The target was a head-tail adaptor protein from Leptospira, possibly a single domain of it. Its site lay along an exposed strand rich in aromatic side chains, flanked by loops with both polar and nonpolar residues.

Target sequence: MVPFEILRPVYNVADSSLDEERSEHITIFAESWKPKTRIRNSDNGIAYTTIYAVILPNEDIRPTDLIKWPQGISKEDFAIRGRYLSILYFYPAPDANQNVHHIEIEG

Starting sequence of the 81-residue minibinder: SNNQLLISQKGGDEFVANDRDDELNMAKIDPKGKLTLISKEEFAKALEEFLREQGVKEKNVEKIVKLFREDPKKTIEFLEQ

Predicted complex (target, then binder):
């Protein structure tokens, strides 16, 4: 299992911009994560990257959280080249007993 | 493609419905972040409360919730937009 960095955002009411100082930086644990390259036909086939992650079932992650990217870099490096990704897909996968087995996210 | 509907209630509970490859999946997230799989009926009640909180007229709330109970996949697709 690996650490997975997210931000719980607070937005400025007036303009909906991210208030990073008031936002909460959270480390949760993932089973795995990897980048995926996708092709967007509406943009003349321009490639783009999403992040796919399998999160452990008891981690406090919410569909409105942001993914910090890249993962596994220092705070100094993140300040230079880091960015926040929206969670575009949030799937709590069931086990045979209808308990949450893991959480699949893509952003 | 997969469709997803997110709703938030005044008390801080959040609800998500997923239509993933024709498999419906619904969950509740409480304010402490506890994630629980829930029934279609529990999601329908959450949807009803959400629509009322958004100021949707009761006639339209009833219509939307009825459509959700009858055809949740189509309703999720419609409301996602």
């Amino acid at each position: 299992m690996v650490p997975f960095e997210i931000l719980r955002p607070v937005y400025n009411v007036a303009d909906s911009s991210l208030d990073e100082e008031r936002s909460e930086h959270i480390t949760i644990f993932a089973e795995s994560w990897k980048p995926k390259t996708r092709i967007r036909n509406s943009d003349n086939g321009i490639a783009y990257t999403t992040i796919y992650a399998v999160i452990l079932p008891n981690e406090d992650i919410r569909p409105t959280d942001l993914i910090k990217w890249p993962q596994g870099i220092s705070k100094e490096d993140f300040a230079i080249r880091g960015r926040y990704l929206s969670i575009l897909y949030f799937y709590p996968a069931p086990d045979a007993n209808q308990n949450v087995h893991h959480i699949e996210i893509e952003g | 493609s997969n469709n997803q509907l997110l709703i938030s209630q005044k008390g801080g509970d959040e609800f998500v419905a997923n239509d993933r490859d024709d498999e419906l999946n619904m969950a509740k997230i409480d304010p402490k972040g506890k994630l629980t799989l829930i029934s279609k009926e529990e999601f329908a009640k959450a949807l009803e409360e959400f629509l009322r909180e958004q100021g949707v007229k009761e006639k339209n709330v009833e219509k939307i919730v009825k459509l959700f109970r009858e055809d949740p996949k189509k309703t999720i697709e419609f409301l996602e937009q």

The binder faced the target's Tyr89, Phe90, Tyr91 and Pro92 with four strands, reaching Arg62 and Pro63 on one side and the loop around Val100 on the other. All structures were computed, and effects on binding were inferred from those models rather than measured.

## Step 1: N25L

N25L was predicted to diminish binding. Asn25, on the binder's third strand, had rested against the target's Tyr91 and Pro92 and hydrogen-bonded to the Pro92 backbone. Leucine cannot form that bond with its side chain and may also have fitted poorly, but the variant could not be placed reliably.

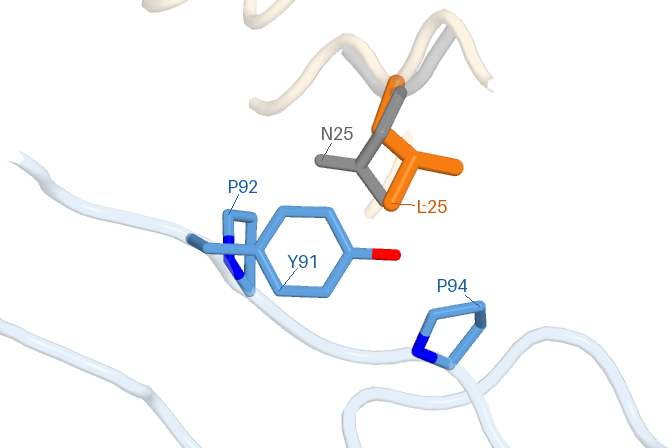
N25L beside the target's Tyr91, Pro92 and Pro94, with the old side chain gray, the new one orange and target residues blue. Dashes in these pictures mark polar contacts in a single prediction; the discussion ignores those that don't recur across predictions.

## Step 2: I29N/G33V

Predicted binding was weaker with I29N/G33V, and the binder's position became uncertain. Its Ile29 had lain against the target's Pro63 and Phe90, nonpolar partners less suited to an amide. Its Gly33 had only grazed the target's Asp60 and Arg62, but valine allows the backbone less freedom. Either replacement could have been responsible.

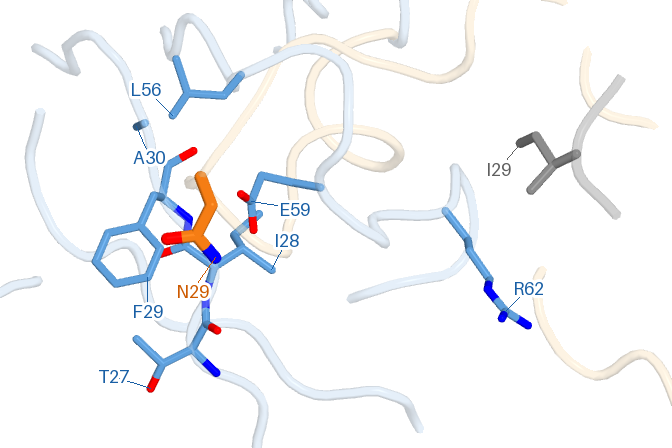
I29N, laid onto the earlier design's pose, with target residues including Phe29, Leu56, Glu59 and Arg62.

## Step 3: Q4A

Q4A lowered predicted binding. Gln4, on the binder's first strand, had hydrogen-bonded to the backbone of the target's Phe90. No dependable model emerged, but a methyl group probably could neither reach the target strand nor cover much surface.

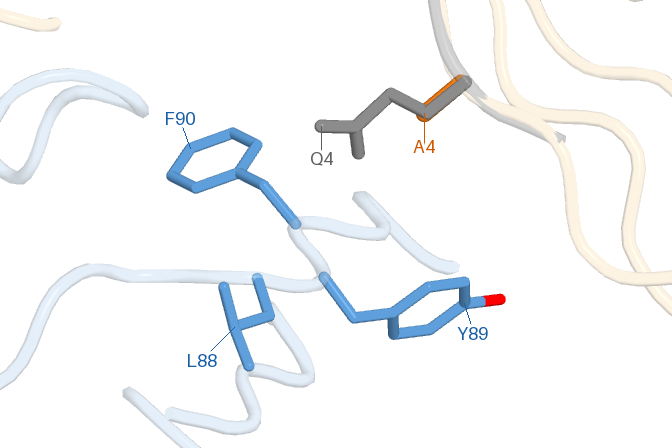
Q4A, laid onto the earlier design's pose, with the target's Leu88, Tyr89 and Phe90.

## Step 4: N2F/L6Q

The pair N2F/L6Q was also predicted to diminish binding. The binder's loop residue Asn2 had touched the target's Tyr89, while Leu6 on its first strand met Pro63. Added bulk at the first position or added polarity at the second might have been the cause; the complex was too uncertain to tell.

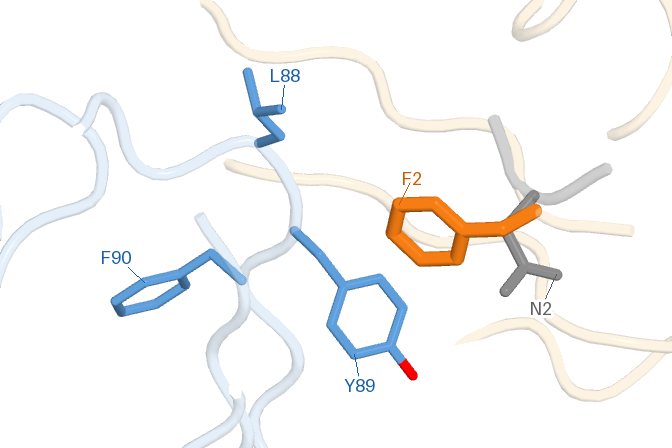
N2F with the target's Leu88, Tyr89 and Phe90.

## Step 5: N25V

N25V was predicted to boost binding and became the running best. Valine gave up asparagine's hydrogen bond but kept contact with the target's Tyr91 and Pro92 and added Pro94. Elsewhere, the binder's Val16 met Phe90, and its Arg20 stopped packing against Tyr89. Since leucine had fared worse here, shape probably mattered as well as hydrophobicity: valine is compact and, being β-branched, suits a strand.

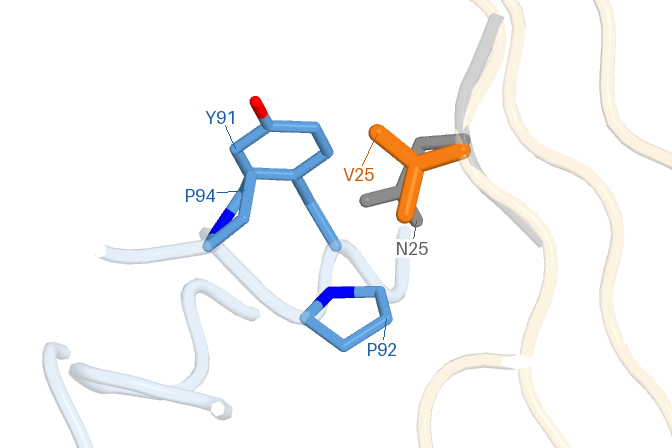
N25V with the target's Tyr91, Pro92 and Pro94.

## Step 6: Q4Y

Q4Y left predicted binding essentially unchanged and was not kept. Tyrosine traded glutamine's hydrogen bond to the target's Phe90 for bonds to the Pro63 and Ile87 backbones, and it lay against Pro63, Leu88, Tyr89 and Phe90. The binder's Asn3 gained contacts with Leu88 and Tyr89, while its Ile29 lost Arg62. The contacts did not explain why this broader footprint brought no advantage.

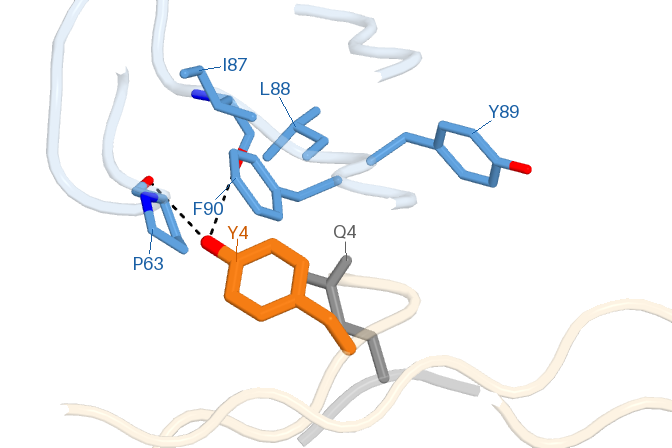
Q4Y with the target's Pro63 and Ile87 through Phe90.

## Step 7: L37Q

With L37Q, predicted binding was far weaker, and no convincing complex formed. Leu37, on the binder's fourth strand, had nestled among the target's Pro92, Pro94, Gln98, Asn99 and Val100. Glutamine is of similar size but polar, which suggested that the prolines and valine called for a hydrocarbon partner.

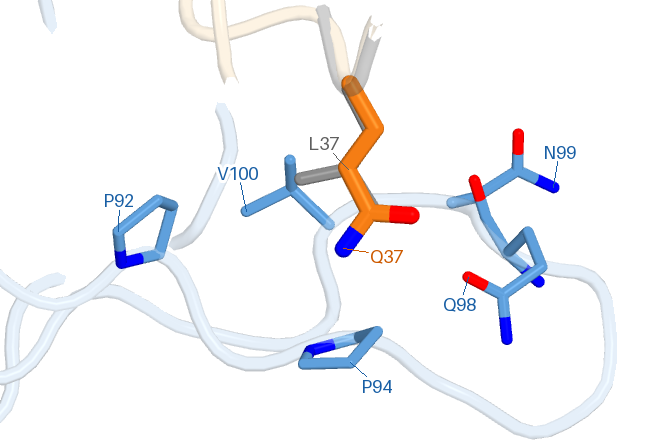
L37Q, laid onto the earlier design's pose, with the target's Pro92, Pro94, Gln98, Asn99 and Val100.

## Step 8: I29Q/G33S

I29Q/G33S weakened predicted binding and left the pose unresolved. The binder's Ile29 had touched the target's Arg62, Pro63 and Phe90, whereas Gly33 lay at the fringe of the interface. As in step 2, an amide replaced isoleucine while glycine was lost, so the two possible costs remained entangled.

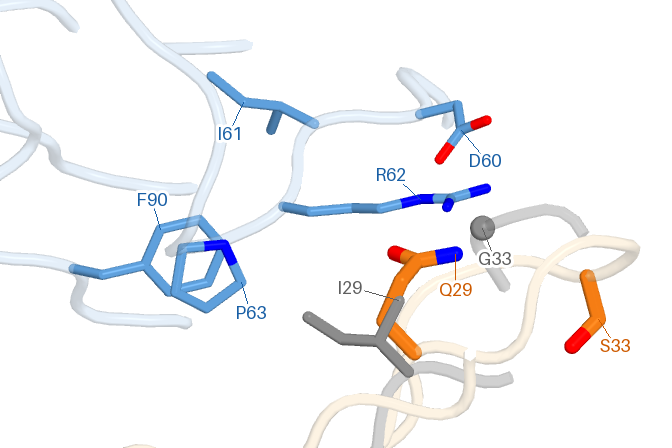
I29Q/G33S with the target's Asp60 through Pro63 and Phe90.

## Step 9: Q4Y/N18S

Q4Y/N18S was predicted to boost binding greatly, giving a new running best. The binder's Tyr4 again hydrogen-bonded to the target's Pro63 and Ile87 backbones. On the second strand, Ser18 kept asparagine's bond to the Phe90 backbone and its contact with Tyr91, but no longer touched Tyr89. The binder's Asn3 now paired backbone to backbone with Leu88, leaned on Tyr89 and bonded to the Phe90 backbone. Its Arg20 lost a hydrogen bond to Tyr89, and Val25 and Ile29 lost Pro92 and Arg62, respectively.

Because Q4Y alone had been neutral, serine made the difference, at least alongside Tyr4. Its shorter side chain may have let the binder settle more comfortably against the target strand.

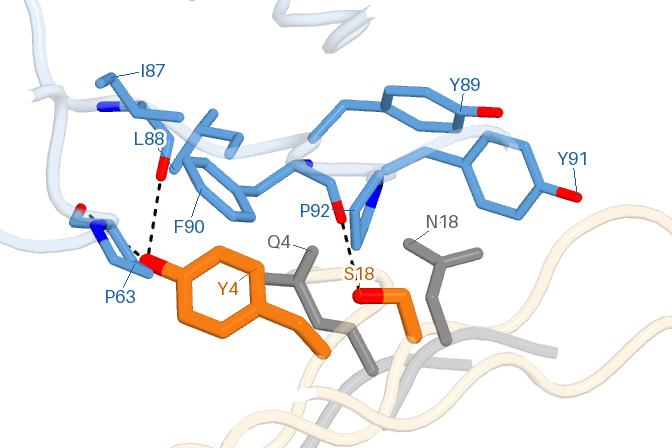
Q4Y/N18S with the target's Pro63 and Ile87 through Pro92.

## Step 10: N3Y/L37N

Predicted binding fell sharply with N3Y/L37N, for which no trustworthy pose was found. The binder lost both the Asn3 amide that bonded to the target's Phe90 backbone and the leucine that rested against Pro94 and Val100. Step 7 suggested that a polar residue at position 37 could suffice for such a loss, leaving the effect of Tyr3 unknown.

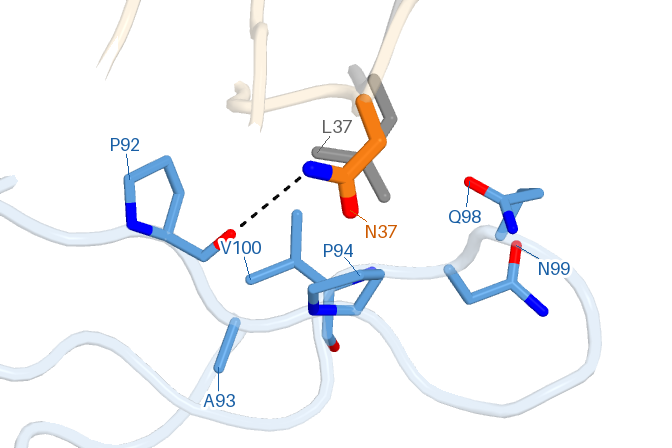
L37N with the target's Pro92 through Pro94 and Gln98 through Val100.

## Step 11: S18Y

S18Y was predicted to diminish binding severely. The binder's Ser18 had bonded to the target's Phe90 backbone and touched Tyr91. Tyrosine also carries a hydroxyl, but at the far end of a large ring that probably had no room there. The variant gave no reliable complex in which to check this.

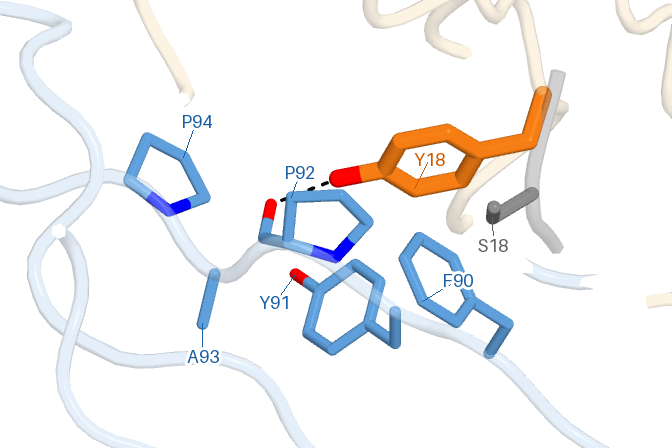
S18Y with the target's Phe90 through Pro94.

## Step 12: N2Q/R20K

Predicted binding was stronger with N2Q/R20K, and both replacements entered the running best. The binder's Asn2 had only skimmed the target's Ile87 and Leu88, whereas the longer Gln2 settled against Leu88. Lys20, on the second strand, preserved arginine's contact with Tyr91 and its salt bridge to Glu104. Either the longer reach or the slimmer cation might have helped.

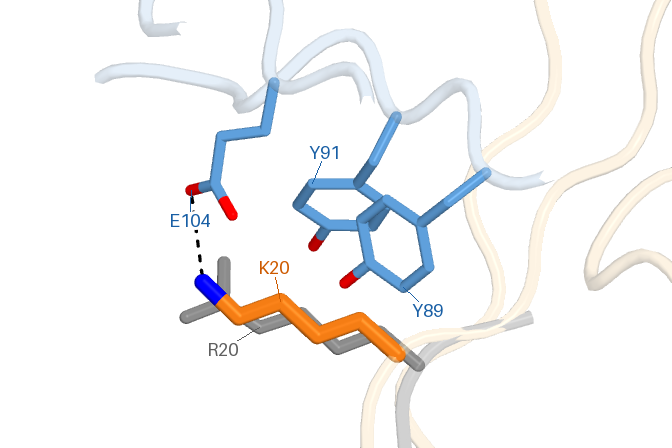
R20K with the target's Tyr89, Tyr91 and Glu104.

## Step 13: E23V/L37G

E23V/L37G made predicted binding much weaker. On the binder's third strand, Val23 gained a hydrogen bond from its backbone to the target's Tyr91, which Glu23 had scarcely reached. Gly37, however, only brushed Gln98 and Val100, leaving leucine's place beside Pro92 and Pro94 empty. That vacancy was the likelier cause, though the replacements were not tested separately.

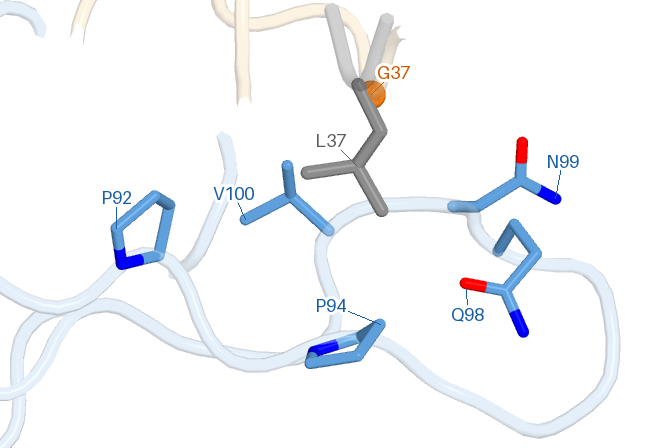
L37G with the target's Pro92, Pro94 and Gln98 through Val100.

## Step 14: N3V/K32Y

N3V/K32Y reduced predicted binding. The binder's Val3 lacked asparagine's hydrogen bonds to the target's Leu88 and Phe90 and hardly touched Tyr89. Its Gln2 and Tyr4 lost Leu88 and Pro63, respectively, and both joined Asp19 in contacting Tyr89. Loop residue Tyr32, like the lysine before it, stayed marginal beside the target's Asp60 and Arg62. The rearrangement pointed toward Asn3 as a support for this end of the binder, without proving it.

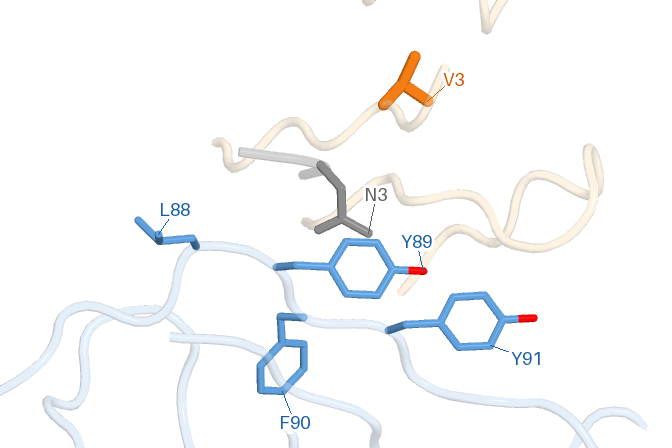
N3V with the target's Leu88 through Tyr91.

## Step 15: G33R/L35F

A large drop in predicted binding followed G33R/L35F, both on the binder's fourth strand. Arg33 formed a salt bridge with the target's Asp60 but came close to the like charge of Arg62, and the binder's Pro31 lost its backbone hydrogen bond to that arginine. Phe35 kept leucine's contacts with Phe90 and Ile103 and added Val100. Repulsion, the loss of glycine or crowding by the ring could each have outweighed the new contacts.

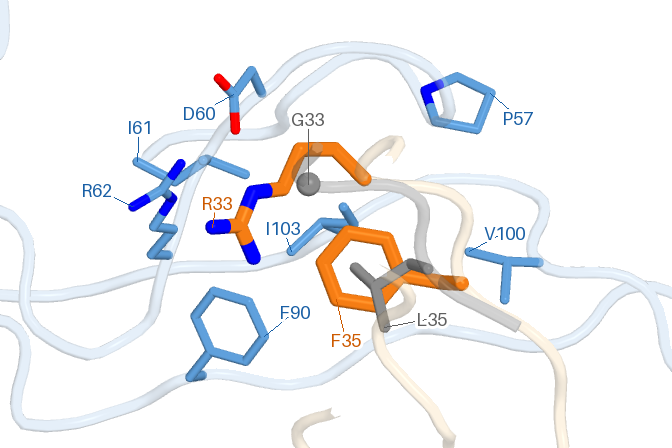
G33R/L35F with target residues including Asp60, Arg62, Phe90, Val100 and Ile103.

## Step 16: S18N/K20R

S18N/K20R, which restored two starting residues, was predicted to diminish binding greatly. Both kept the same target partners: Phe90 and Tyr91 for Asn18, and Tyr91 and Glu104 for Arg20. The binder's Gln2 lost Leu88 and its Val25 lost Pro94, while Leu35 gained Val100. These shifts hardly explained so large a loss, although it agreed with the preference for serine in step 9.

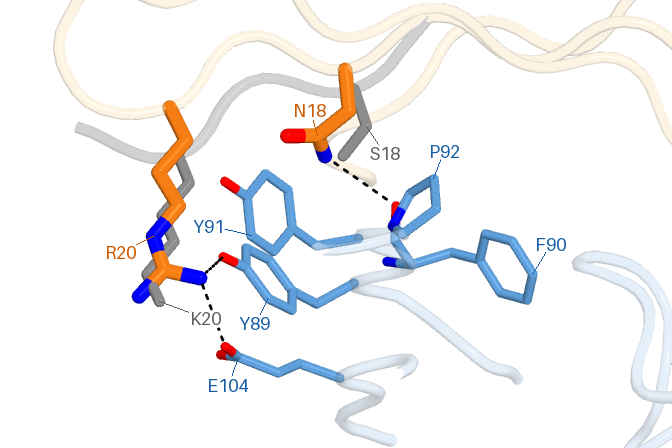
S18N/K20R with the target's Tyr89 through Pro92 and Glu104.

## Step 17: L35F/L37S

For L35F/L37S, predicted binding was far weaker and the pose indeterminate. The binder's Leu35 had lain against the target's Phe90 and Ile103, and Leu37 against the neighboring prolines and Val100. Small, polar serine probably could not stand in for Leu37, consistent with the other replacements there. The share of Phe35 again could not be separated.

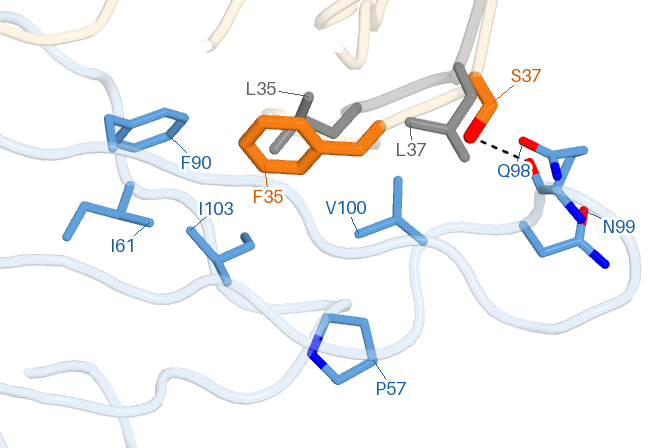
L35F/L37S with target residues including Phe90, Gln98, Val100 and Ile103.

## Step 18: V25E

V25E was predicted to diminish binding markedly. The binder's Glu25 still touched the target's Tyr91 and Pro94, as valine had, but the pose shifted. Holding a carboxylate against these rings probably cost hydration without supplying a charged partner, and the longer side chain may have fitted less well.

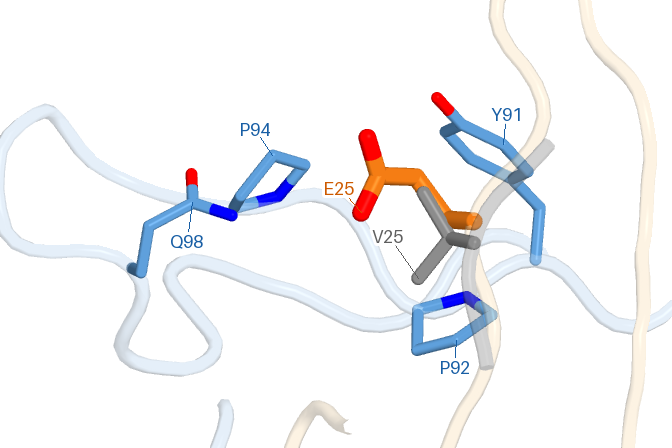
V25E with the target's Tyr91, Pro92, Pro94 and Gln98.

## Step 19: E14Q

Predicted binding held about steady with E14Q, which was not adopted. Glu14, on the binder's second strand, had only grazed the target's Arg62; glutamine grazed Arg62 and Thr64, and the binder's Leu35 picked up Val100. The negative charge apparently mattered little at this rim.

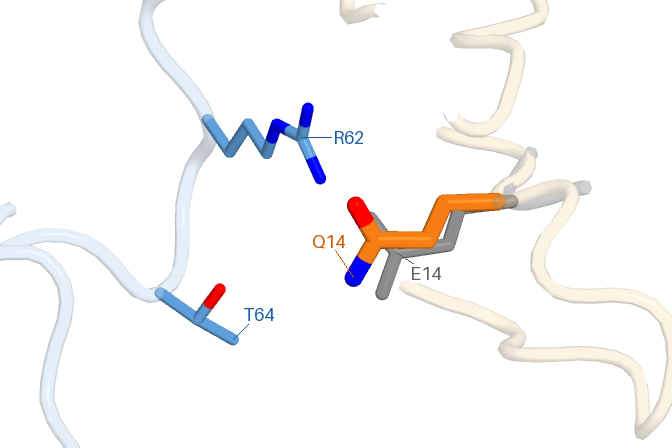
E14Q with the target's Arg62 and Thr64.

## The resulting design

The best design overall came from step 12 and carried N2Q/Q4Y/N18S/R20K/N25V. Its predicted binding was far stronger than that of the starting design, and its interface was modelled with confidence.

Final sequence: SQNYLLISQKGGDEFVASDKDDELVMAKIDPKGKLTLISKEEFAKALEEFLREQGVKEKNVEKIVKLFREDPKKTIEFLEQ

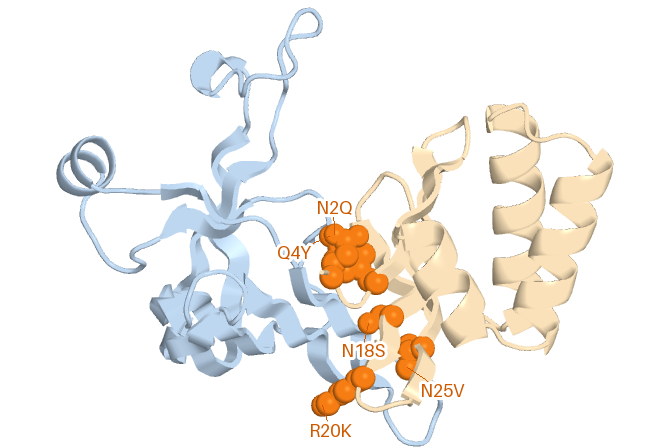
The whole final complex, with the target pale blue, the binder pale orange and side chains that differ from the start as orange spheres.

## What the target asked of a binder

The predictions favored hydrogen bonds to the target's exposed backbone, supplied by the binder's Asn3 and Ser18 at Leu88 and Phe90 and by Tyr4 at Pro63 and Ile87. Position 18 did best with a small polar side chain, and Tyr4 was part of a gain only when paired with it.

Beside this strand, the models favored well-fitted aliphatic side chains: binder Val25 against the target's Tyr91 and Pro94, and Leu37 among Pro92, Pro94 and Val100. The binder's Leu6 and Ile29 covered Pro63 and its Leu35 covered Phe90 and Ile103, though these were never replaced singly. At the edge, Gln2 and Lys20 were favored as a pair, with the lysine's positive charge facing the target's Glu104.

The predictions argued against alanine at binder position 4, tyrosine at 18, leucine or glutamate at 25, and a polar or missing side chain at 37. Every variant lacking Asn3 or Gly33 also fared worse, always with a second replacement present. Extra contacts alone did not ensure stronger predicted binding; side chains of suitable size and polarity appeared to matter more.